Minibinder design against a bacterial anti-sigma factor antagonist

A lone tyrosine stands out among the leucines, isoleucines and small polar residues of a mostly helical site on this target, a bacterial anti-sigma factor antagonist. The structures and binding effects below may be plausible, but all were computed and none was measured.

Target sequence: MRFEIENKDDGVILHLEDKIIGDGATQLKNIFEELIDSGIRWIIIDLADVPLMDSSAIGSIIMAYLKIKERNGKLVLLYAQKSILDVLNITKLNTLFEIYDNMQTALKAIESISQNS

Starting binder, 75 residues: MSEIELTEEEYKQLAKMFKKDKEFFKAYVKLLAEVADEENVEEIKEILKGLRKAFKEAGDEEGAELAKEYLEELD

Folding the sequences together gives this model.
């Protein structure tokens, strides 16, 4: 798994690339822990180049969502591909996560929490 | 909150996934508990009952026991 962190004022856009399985899922968990420990208030997870995730990767996203929500922050998904959407649909996580197919829309959703803090 | 309802086939698929990764199952249940309220807690219990049955049918005694424990915590 490859990644790039695009830092913003109070959050990050996390650009992920390649399938996230096995050791990649562990790497993703560690990335989330470091980002959340740094005190950011929101994460946009860019999945445009991620064709597949295993259950550990999805579990890591769940735990990151819960940790940031505990601090009144927000985690959203962007450009989720079909294989990932299929898992989100079967788990019904598609009804709980905010999933966007446009960067500007995701940024607007994040801006609302920055103004409400 | 939106309604969370799964088909029998979805329960079987989830139980298969959770059999391979109990940490994923635990994370999923934590999320369900976080979104729980007085209006949806019975739906969440039904999800756990459906998963418990699916775990038993898949021969996953650990998954079935975890589902039972989480059901008891929701009372």
């Amino acid at each position: 798994m490859r990644f790039e962190i695009e830092n913003k004022d109070d959050g990050v856009i996390l650009h992920l690339e390649d399938k996230i399985i096995g050791d990649g899922a562990t790497q993703l968990k560690n990335i989330f822990e470091e980002l959340i420990d740094s005190g950011i208030r929101w994460i946009i997870i860019d999945l445009a180049d991620v064709p597949l995730m295993d259950s550990s990767a999805i579990g890591s996203i769940i735990m990151a969502y819960l940790k940031i929500k505990e601090r009144n922050g927000k985690l959203v998904l962007l450009y989720a591909q079909k294989s990932i959407l299929d898992v989100l649909n079967i788990t019904k996580l598609n009804t709980l996560f905010e999933i966007y197919d446009n960067m500007q829309t995701a940024l607007k959703a994040i801006e609302s929490i920055s103004q409400n803090s | 909150m939106s309604e969370i309802e799964l088909t029998e086939e979805e329960y079987k698929q989830l139980a298969k996934m959770f059999k391979k990764d109990k940490e994923f199952f635990k994370a999923y249940v934590k999320l369900l508990a976080e979104v729980a309220d007085e209006e949806n807690v019975e739906e969440i219990k039904e999800i756990l009952k459906g998963l418990r049955k699916a775990f038993k049918e898949a021969g996953d005694e650990e998954g079935a026991e975890l589902a039972k424990e989480y059901l008891e915590e929701l009372d």

In the starting model, the binder's second helix ran across the target from Ser55 to that tyrosine, Tyr65, while its first helix and N-terminal loop lay against target residues Ile90 to Lys92. Each round changed the reference, meaning the best design so far.

Round 1. The L6F variant was predicted to associate with the target more readily than the starting design. In the binder's N-terminal loop, Leu6 had rested against target Lys92, and Phe6 reached Thr91 as well. The broader ring probably covered more of their nonpolar surface. This variant became the reference.

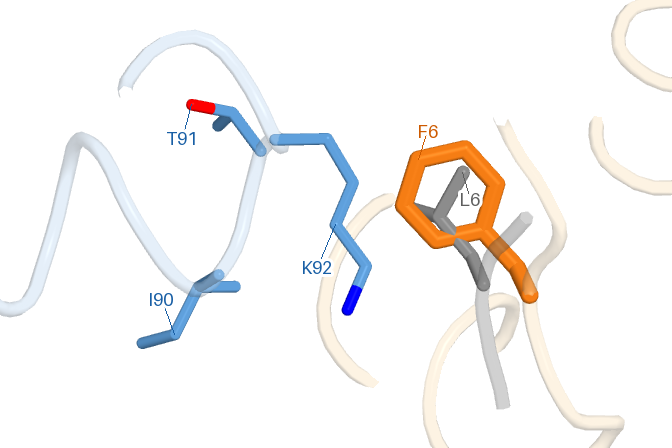
L6F beside target Ile90, Thr91 and Lys92, with the old side chain gray, the new one orange and target residues blue. Dashes in these pictures mark polar contacts in a single prediction; a bond that most other predictions lack is treated as absent in the text.

Round 2. Carrying Y28V, the binder was predicted to bind far worse than the reference. Tyr28, on the second helix, had hydrogen-bonded to the backbone of target Thr91 and leaned on Thr91 and Leu93. Valine is short and has no side-chain hydrogen-bond donor, which may explain why the variant could not be placed reliably.

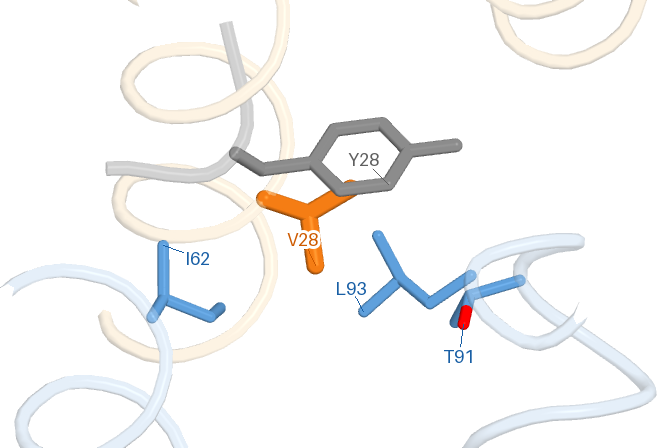
Y28V near target Ile62, Thr91 and Leu93.

Round 3. Swapped into the reference, L31E sharply impaired predicted binding. Leu31, on the binder's second helix, had sat among target Ile62, Tyr65 and Leu96, and glutamate lost touch with Ile62. A carboxylate is costly to bury, so this hydrophobic patch probably suited it poorly.

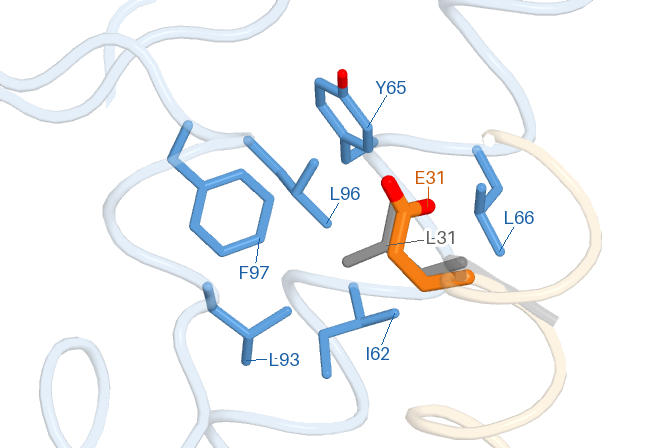
L31E among target Ile62, Tyr65, Leu93 and Leu96.

Round 4. Next came F6W/E34R, which worsened modelled binding considerably. Binder Trp6 kept target Thr91 and Lys92 and added Ile90, including a hydrogen bond to its backbone. On the second helix, Arg34 met target Leu66 and Lys69, as Glu34 had. The contacts did not explain the loss, though arginine may have been repelled by Lys69.

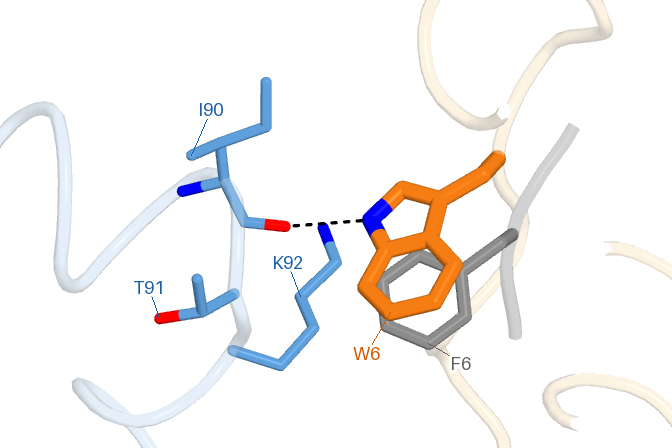
F6W beside target Ile90, Thr91 and Lys92.

Round 5. F6L/Y28A was worth a look, as it greatly weakened predicted binding. No dependable pose emerged. The pair removed the binder's rings from beside target Lys92 and Leu93, along with the hydrogen bond to Thr91. Since the starting design had docked with Leu6, Ala28 was the likelier cause, though it was not tested alone.

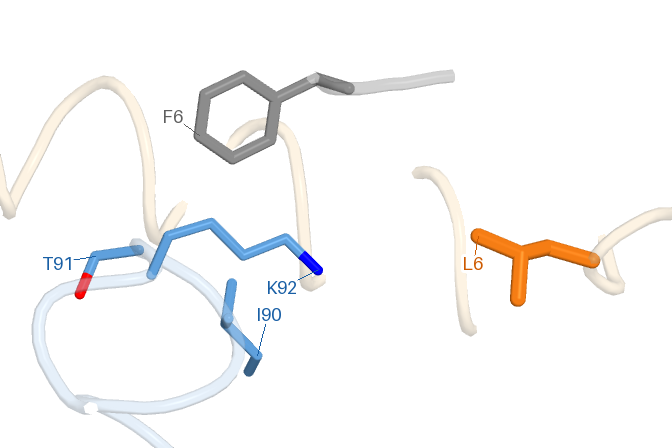
F6L near target Ile90, Thr91 and Lys92, with the variant laid onto the earlier design's pose.

Round 6. The E10G/F24Y variant was predicted to associate much less readily than the reference. Gly10, in the binder's first helix, gave up the salt bridge from Glu10 to target Lys92 and only grazed Ile90. On the second helix, Phe24 had lain against target Ser55, Ile58 and Ile62, whereas Tyr24 rested on Gly59. Binder Asp21 also lost its hydrogen bond to the backbone of target Ser56. The added hydroxyl may have displaced the ring, but glycine could also have loosened its helix.

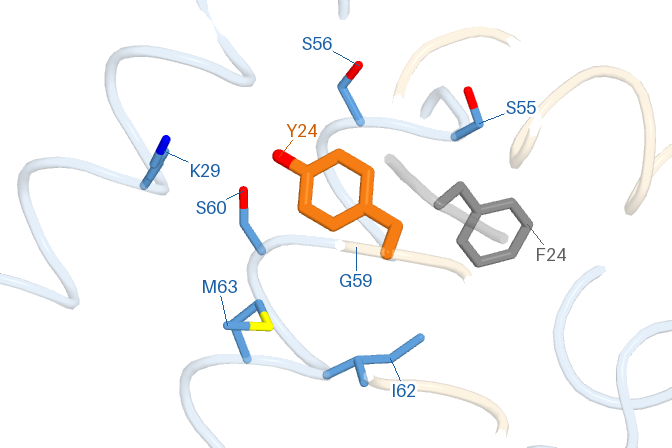
F24Y near target Ser55, Ser56, Gly59 and Ile62.

Round 7. With S2Y, the binder was expected to bind about as well as the reference. Ser2, in the N-terminal loop, had no lasting contact with the target, while Tyr2 lay against target Leu96. A contact from a probably mobile chain end seemed to add little, and the change was not kept.

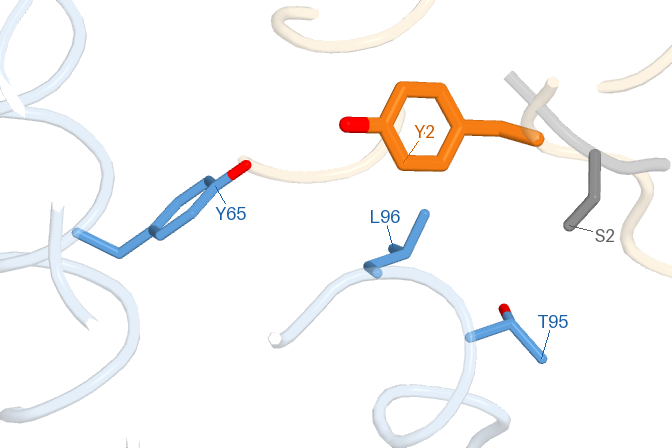
S2Y near target Tyr65, Thr95 and Leu96, with the old binder laid onto the new pose.

Round 8. Introduced together, F6M/L32T severely impaired computed binding. The model found no convincing placement. Flexible methionine replaced the binder ring that had covered target Thr91 and Lys92. Binder Leu32 had made no consistent target contact, so threonine, a poorer helix former, may instead have unsettled the second helix. The two effects could not be separated.

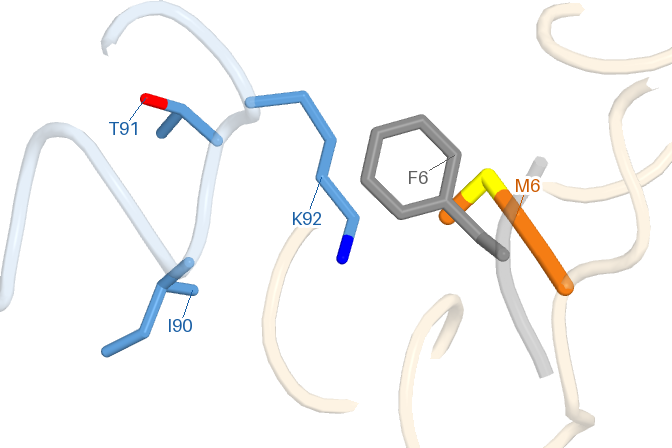
F6M near target Ile90, Thr91 and Lys92, with the variant laid onto the earlier design's pose.

Round 9. Then came F24L, which made predicted binding far worse. Binder Leu24 still touched target Ser55 but lost Ile58 and Ile62. Hydrophobicity alone was apparently not enough, and the reach and flat shape of phenylalanine probably mattered.

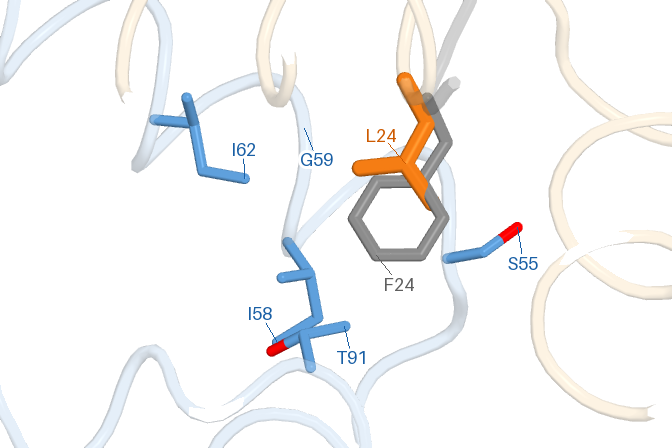
F24L beside target Ser55, Ile58, Gly59 and Ile62.

Round 10. M17W/F24I merited a look, since it cut modelled binding steeply. The complex had no trustworthy pose. Met17, on the binder's first helix, had only brushed target Ile90 and Thr91, and tryptophan may have crowded that space. Ile24, like leucine, lacked the ring that had reached target Ile58 and Ile62. Either change could have been responsible.

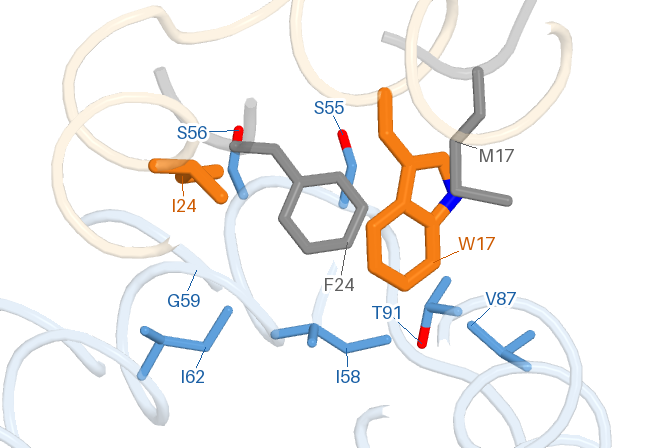
F24I and M17W near target Ser55, Ile58, Ile62, Val87 and Thr91.

Round 11. The L14K variant was predicted to associate far less readily than the reference. Leu14 had set the binder's first helix against target Ile90 and Thr91, and with lysine no reliable pose was found. The likely cost was a charge pressed onto a largely nonpolar surface.

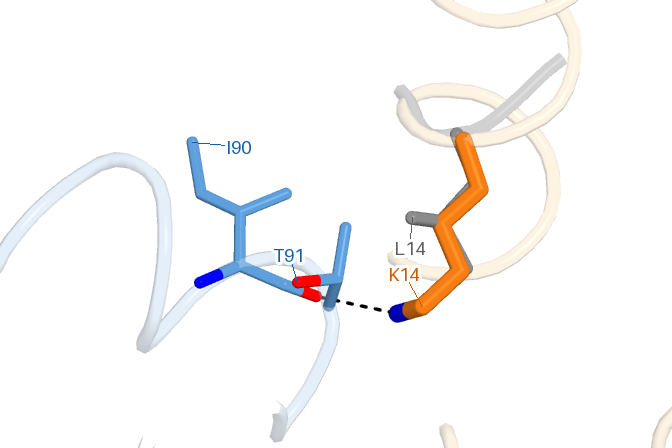
L14K beside target Ile90 and Thr91.

Round 12. Bearing L14Y/Y28T, the binder was expected to bind much worse than the reference. Its placement was again uncertain. Binder Tyr14 may have been too bulky against target Ile90 and Thr91, while Thr28 was probably too short to reach the Thr91 backbone despite its hydroxyl. Neither change was tested separately.

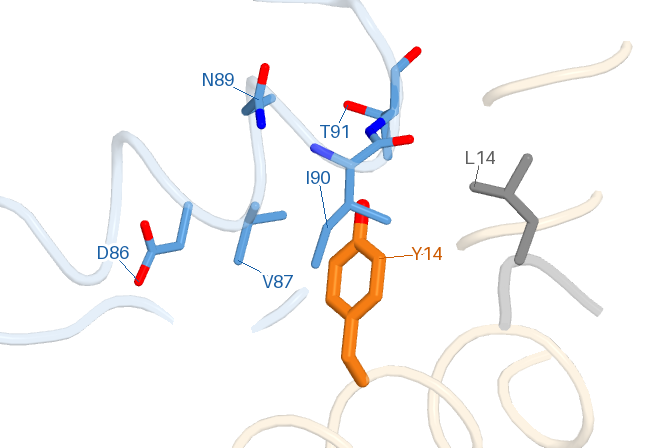
L14Y near target Val87, Ile90 and Thr91, with the variant laid onto the earlier design's pose.

Round 13. Placed in the reference, I4M/E34Y boosted predicted binding. Met4, in the binder's loop, lay on target Lys92 as Ile4 had, and binder Tyr34 kept the contacts of Glu34 with target Leu66 and Lys69. With the partners unchanged, the cause was unclear, although a ring may cover leucine and the lysine's carbon chain better than glutamate does. Both changes were carried forward.

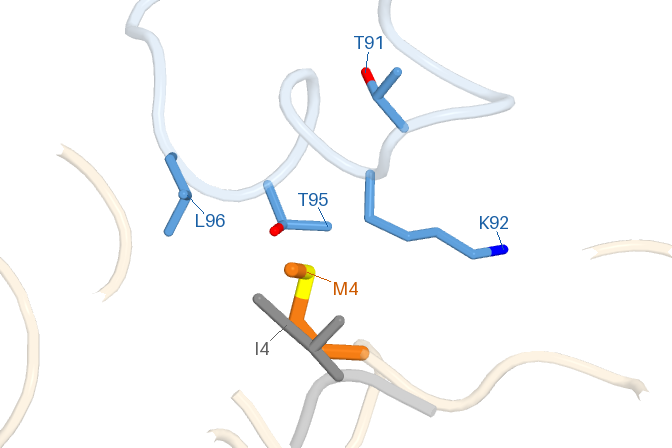
I4M near target Thr91, Lys92, Thr95 and Leu96.

Round 14. The next change was F24Q, which worsened computed binding drastically. Binder Phe24 had spanned target Ser55, Ile58, Gly59 and Ile62, and the glutamine variant could not be docked with confidence. A flexible, polar amide was presumably a poor substitute for a flat ring against the isoleucines.

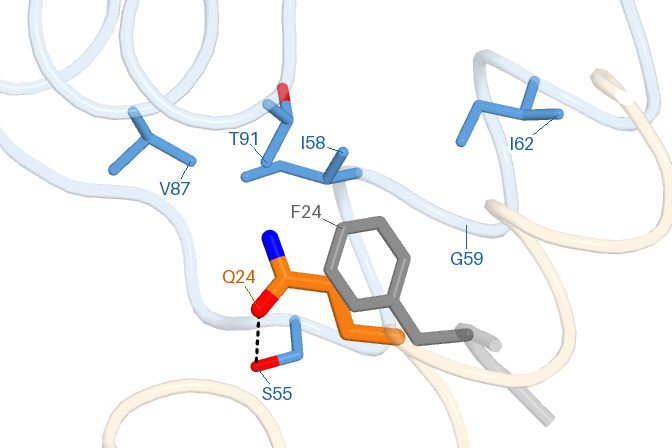
F24Q beside target Ser55, Ile58, Gly59 and Ile62.

Round 15. A27K/V35K deserved a look, as it improved predicted binding. On the binder's second helix, Ala27 had touched target Ile62 and Met63, whereas Lys27 lay along Gly59 and Met63. Val35 had hardly reached target Leu96, but Lys35 rested against Leu96 and Tyr65 and hydrogen-bonded to the tyrosine. Binder Phe24 also picked up target Thr91. Lysine's long carbon chain can cover nonpolar surface while its charge stays exposed, which may have helped at either position. The pair entered the reference.

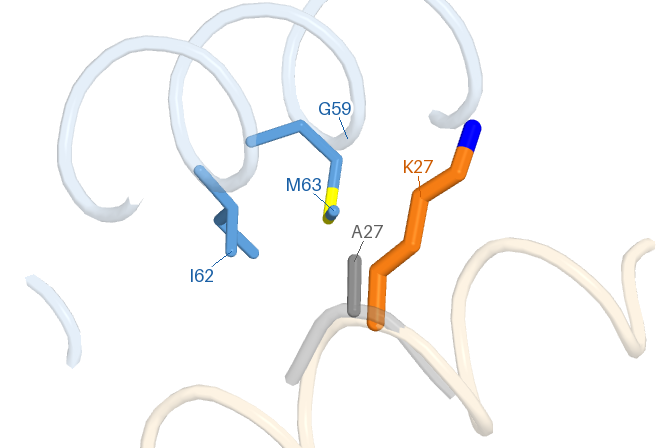
A27K beside target Gly59, Ile62 and Met63.

Round 16. The K27Q/Y34R variant was predicted to associate much less readily than the reference. Binder Gln27 kept target Gly59 and traded Met63 for Ile62. Tyr34 had by now covered target Tyr65, Leu66 and Lys69, but Arg34 retained only Leu66. Elsewhere, binder Met1, Lys30 and Lys35 lost their packing against target Leu96, Met63 and Tyr65, respectively, although binder Glu3 gained Thr95. As in round 4, arginine near Lys69 was a suspect, but it was never tested alone.

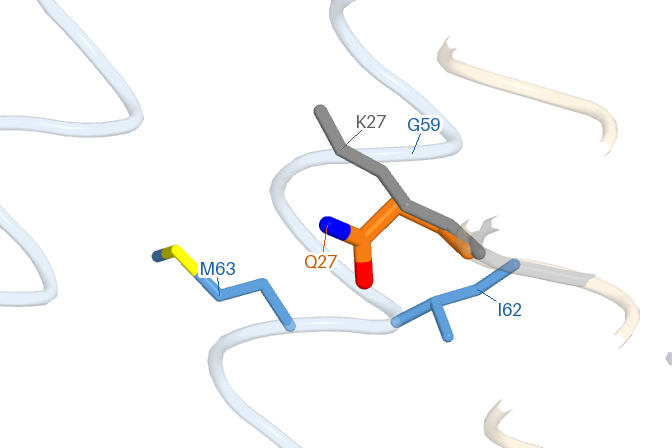
K27Q beside target Gly59, Ile62 and Met63.

Round 17. Carrying E10Q/Y28W, the binder was predicted to bind much like the reference. Binder Gln10 lost the salt bridge and scarcely touched target Lys92. Trp28 kept the hydrogen bond to the target's Thr91 backbone, presumably through its indole NH, and still rested on Leu93, though no longer on Thr91. Binder Phe24 gained target Leu93 and Lys27 gained Ile62, while Met1 lost Leu96. Both changes seemed tolerable, unless one offset the other, and neither was kept.

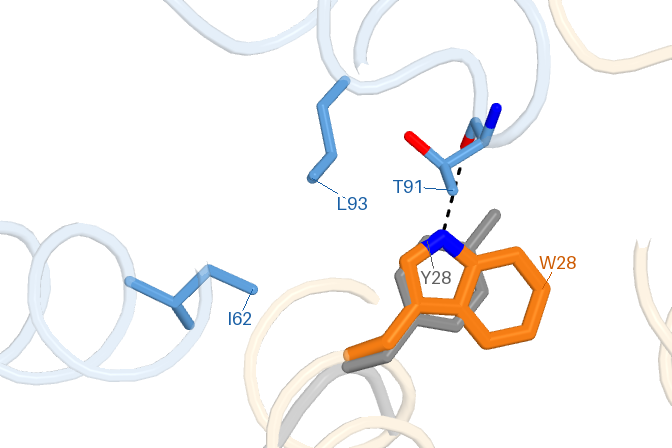
Y28W near target Ile62, Thr91 and Leu93.

Round 18. Swapped into the reference, E46R left predicted binding essentially unchanged. Neither glutamate nor arginine at this position in the binder's third helix made a lasting target contact, which probably explains why reversing the charge mattered so little. It was not kept.

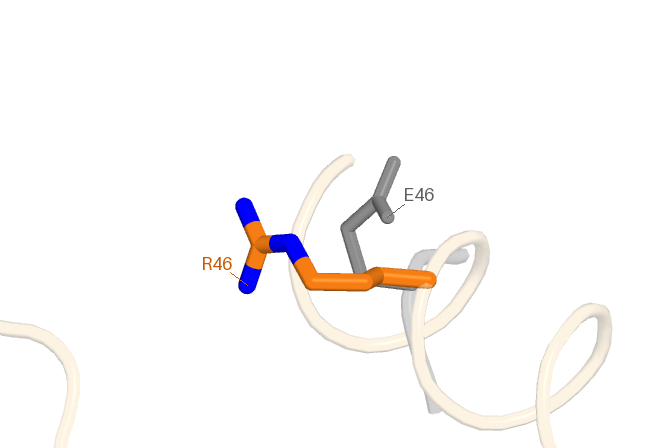
E46R, with no target residue close enough to be drawn.

The best design overall came from round 15 and carried I4M/L6F/A27K/E34Y/V35K. It had a confidently modelled interface and was predicted to bind far better than the starting design.

Final sequence: MSEMEFTEEEYKQLAKMFKKDKEFFKKYVKLLAYKADEENVEEIKEILKGLRKAFKEAGDEEGAELAKEYLEELD

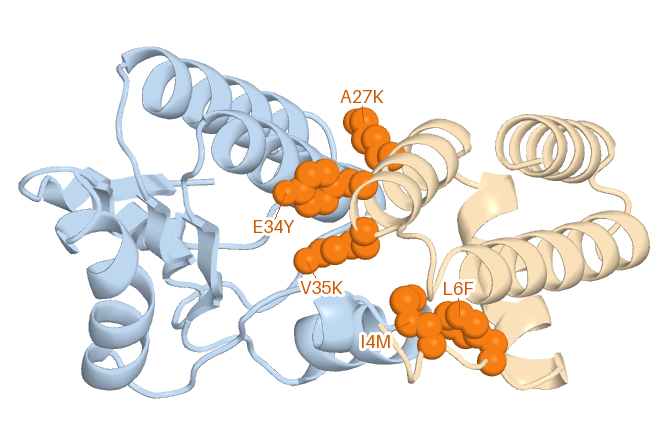
The whole final complex, with the target pale blue, the binder pale orange and side chains that differ from the start as orange spheres.

The predictions favored an interface carried by binder positions 14, 24, 28 and 31. Position 24 needed phenylalanine against target Ile58 and Ile62. Position 28 needed a large aromatic able to hydrogen-bond to the target's Thr91 backbone, either tyrosine or apparently tryptophan. Leucine suited position 14, against target Ile90 and Thr91, and position 31, against Ile62, Tyr65 and Leu96.

Around that core, the models preferred binder Phe6 over target Thr91 and Lys92. They also favored Met4 with Tyr34, and Lys27 with Lys35, each supported only as a pair, with Tyr34 and Lys35 both meeting target Tyr65. They argued against a charge at binder position 14 or 31, a short side chain at 28, every replacement tried at 24 and, less certainly, arginine at 34.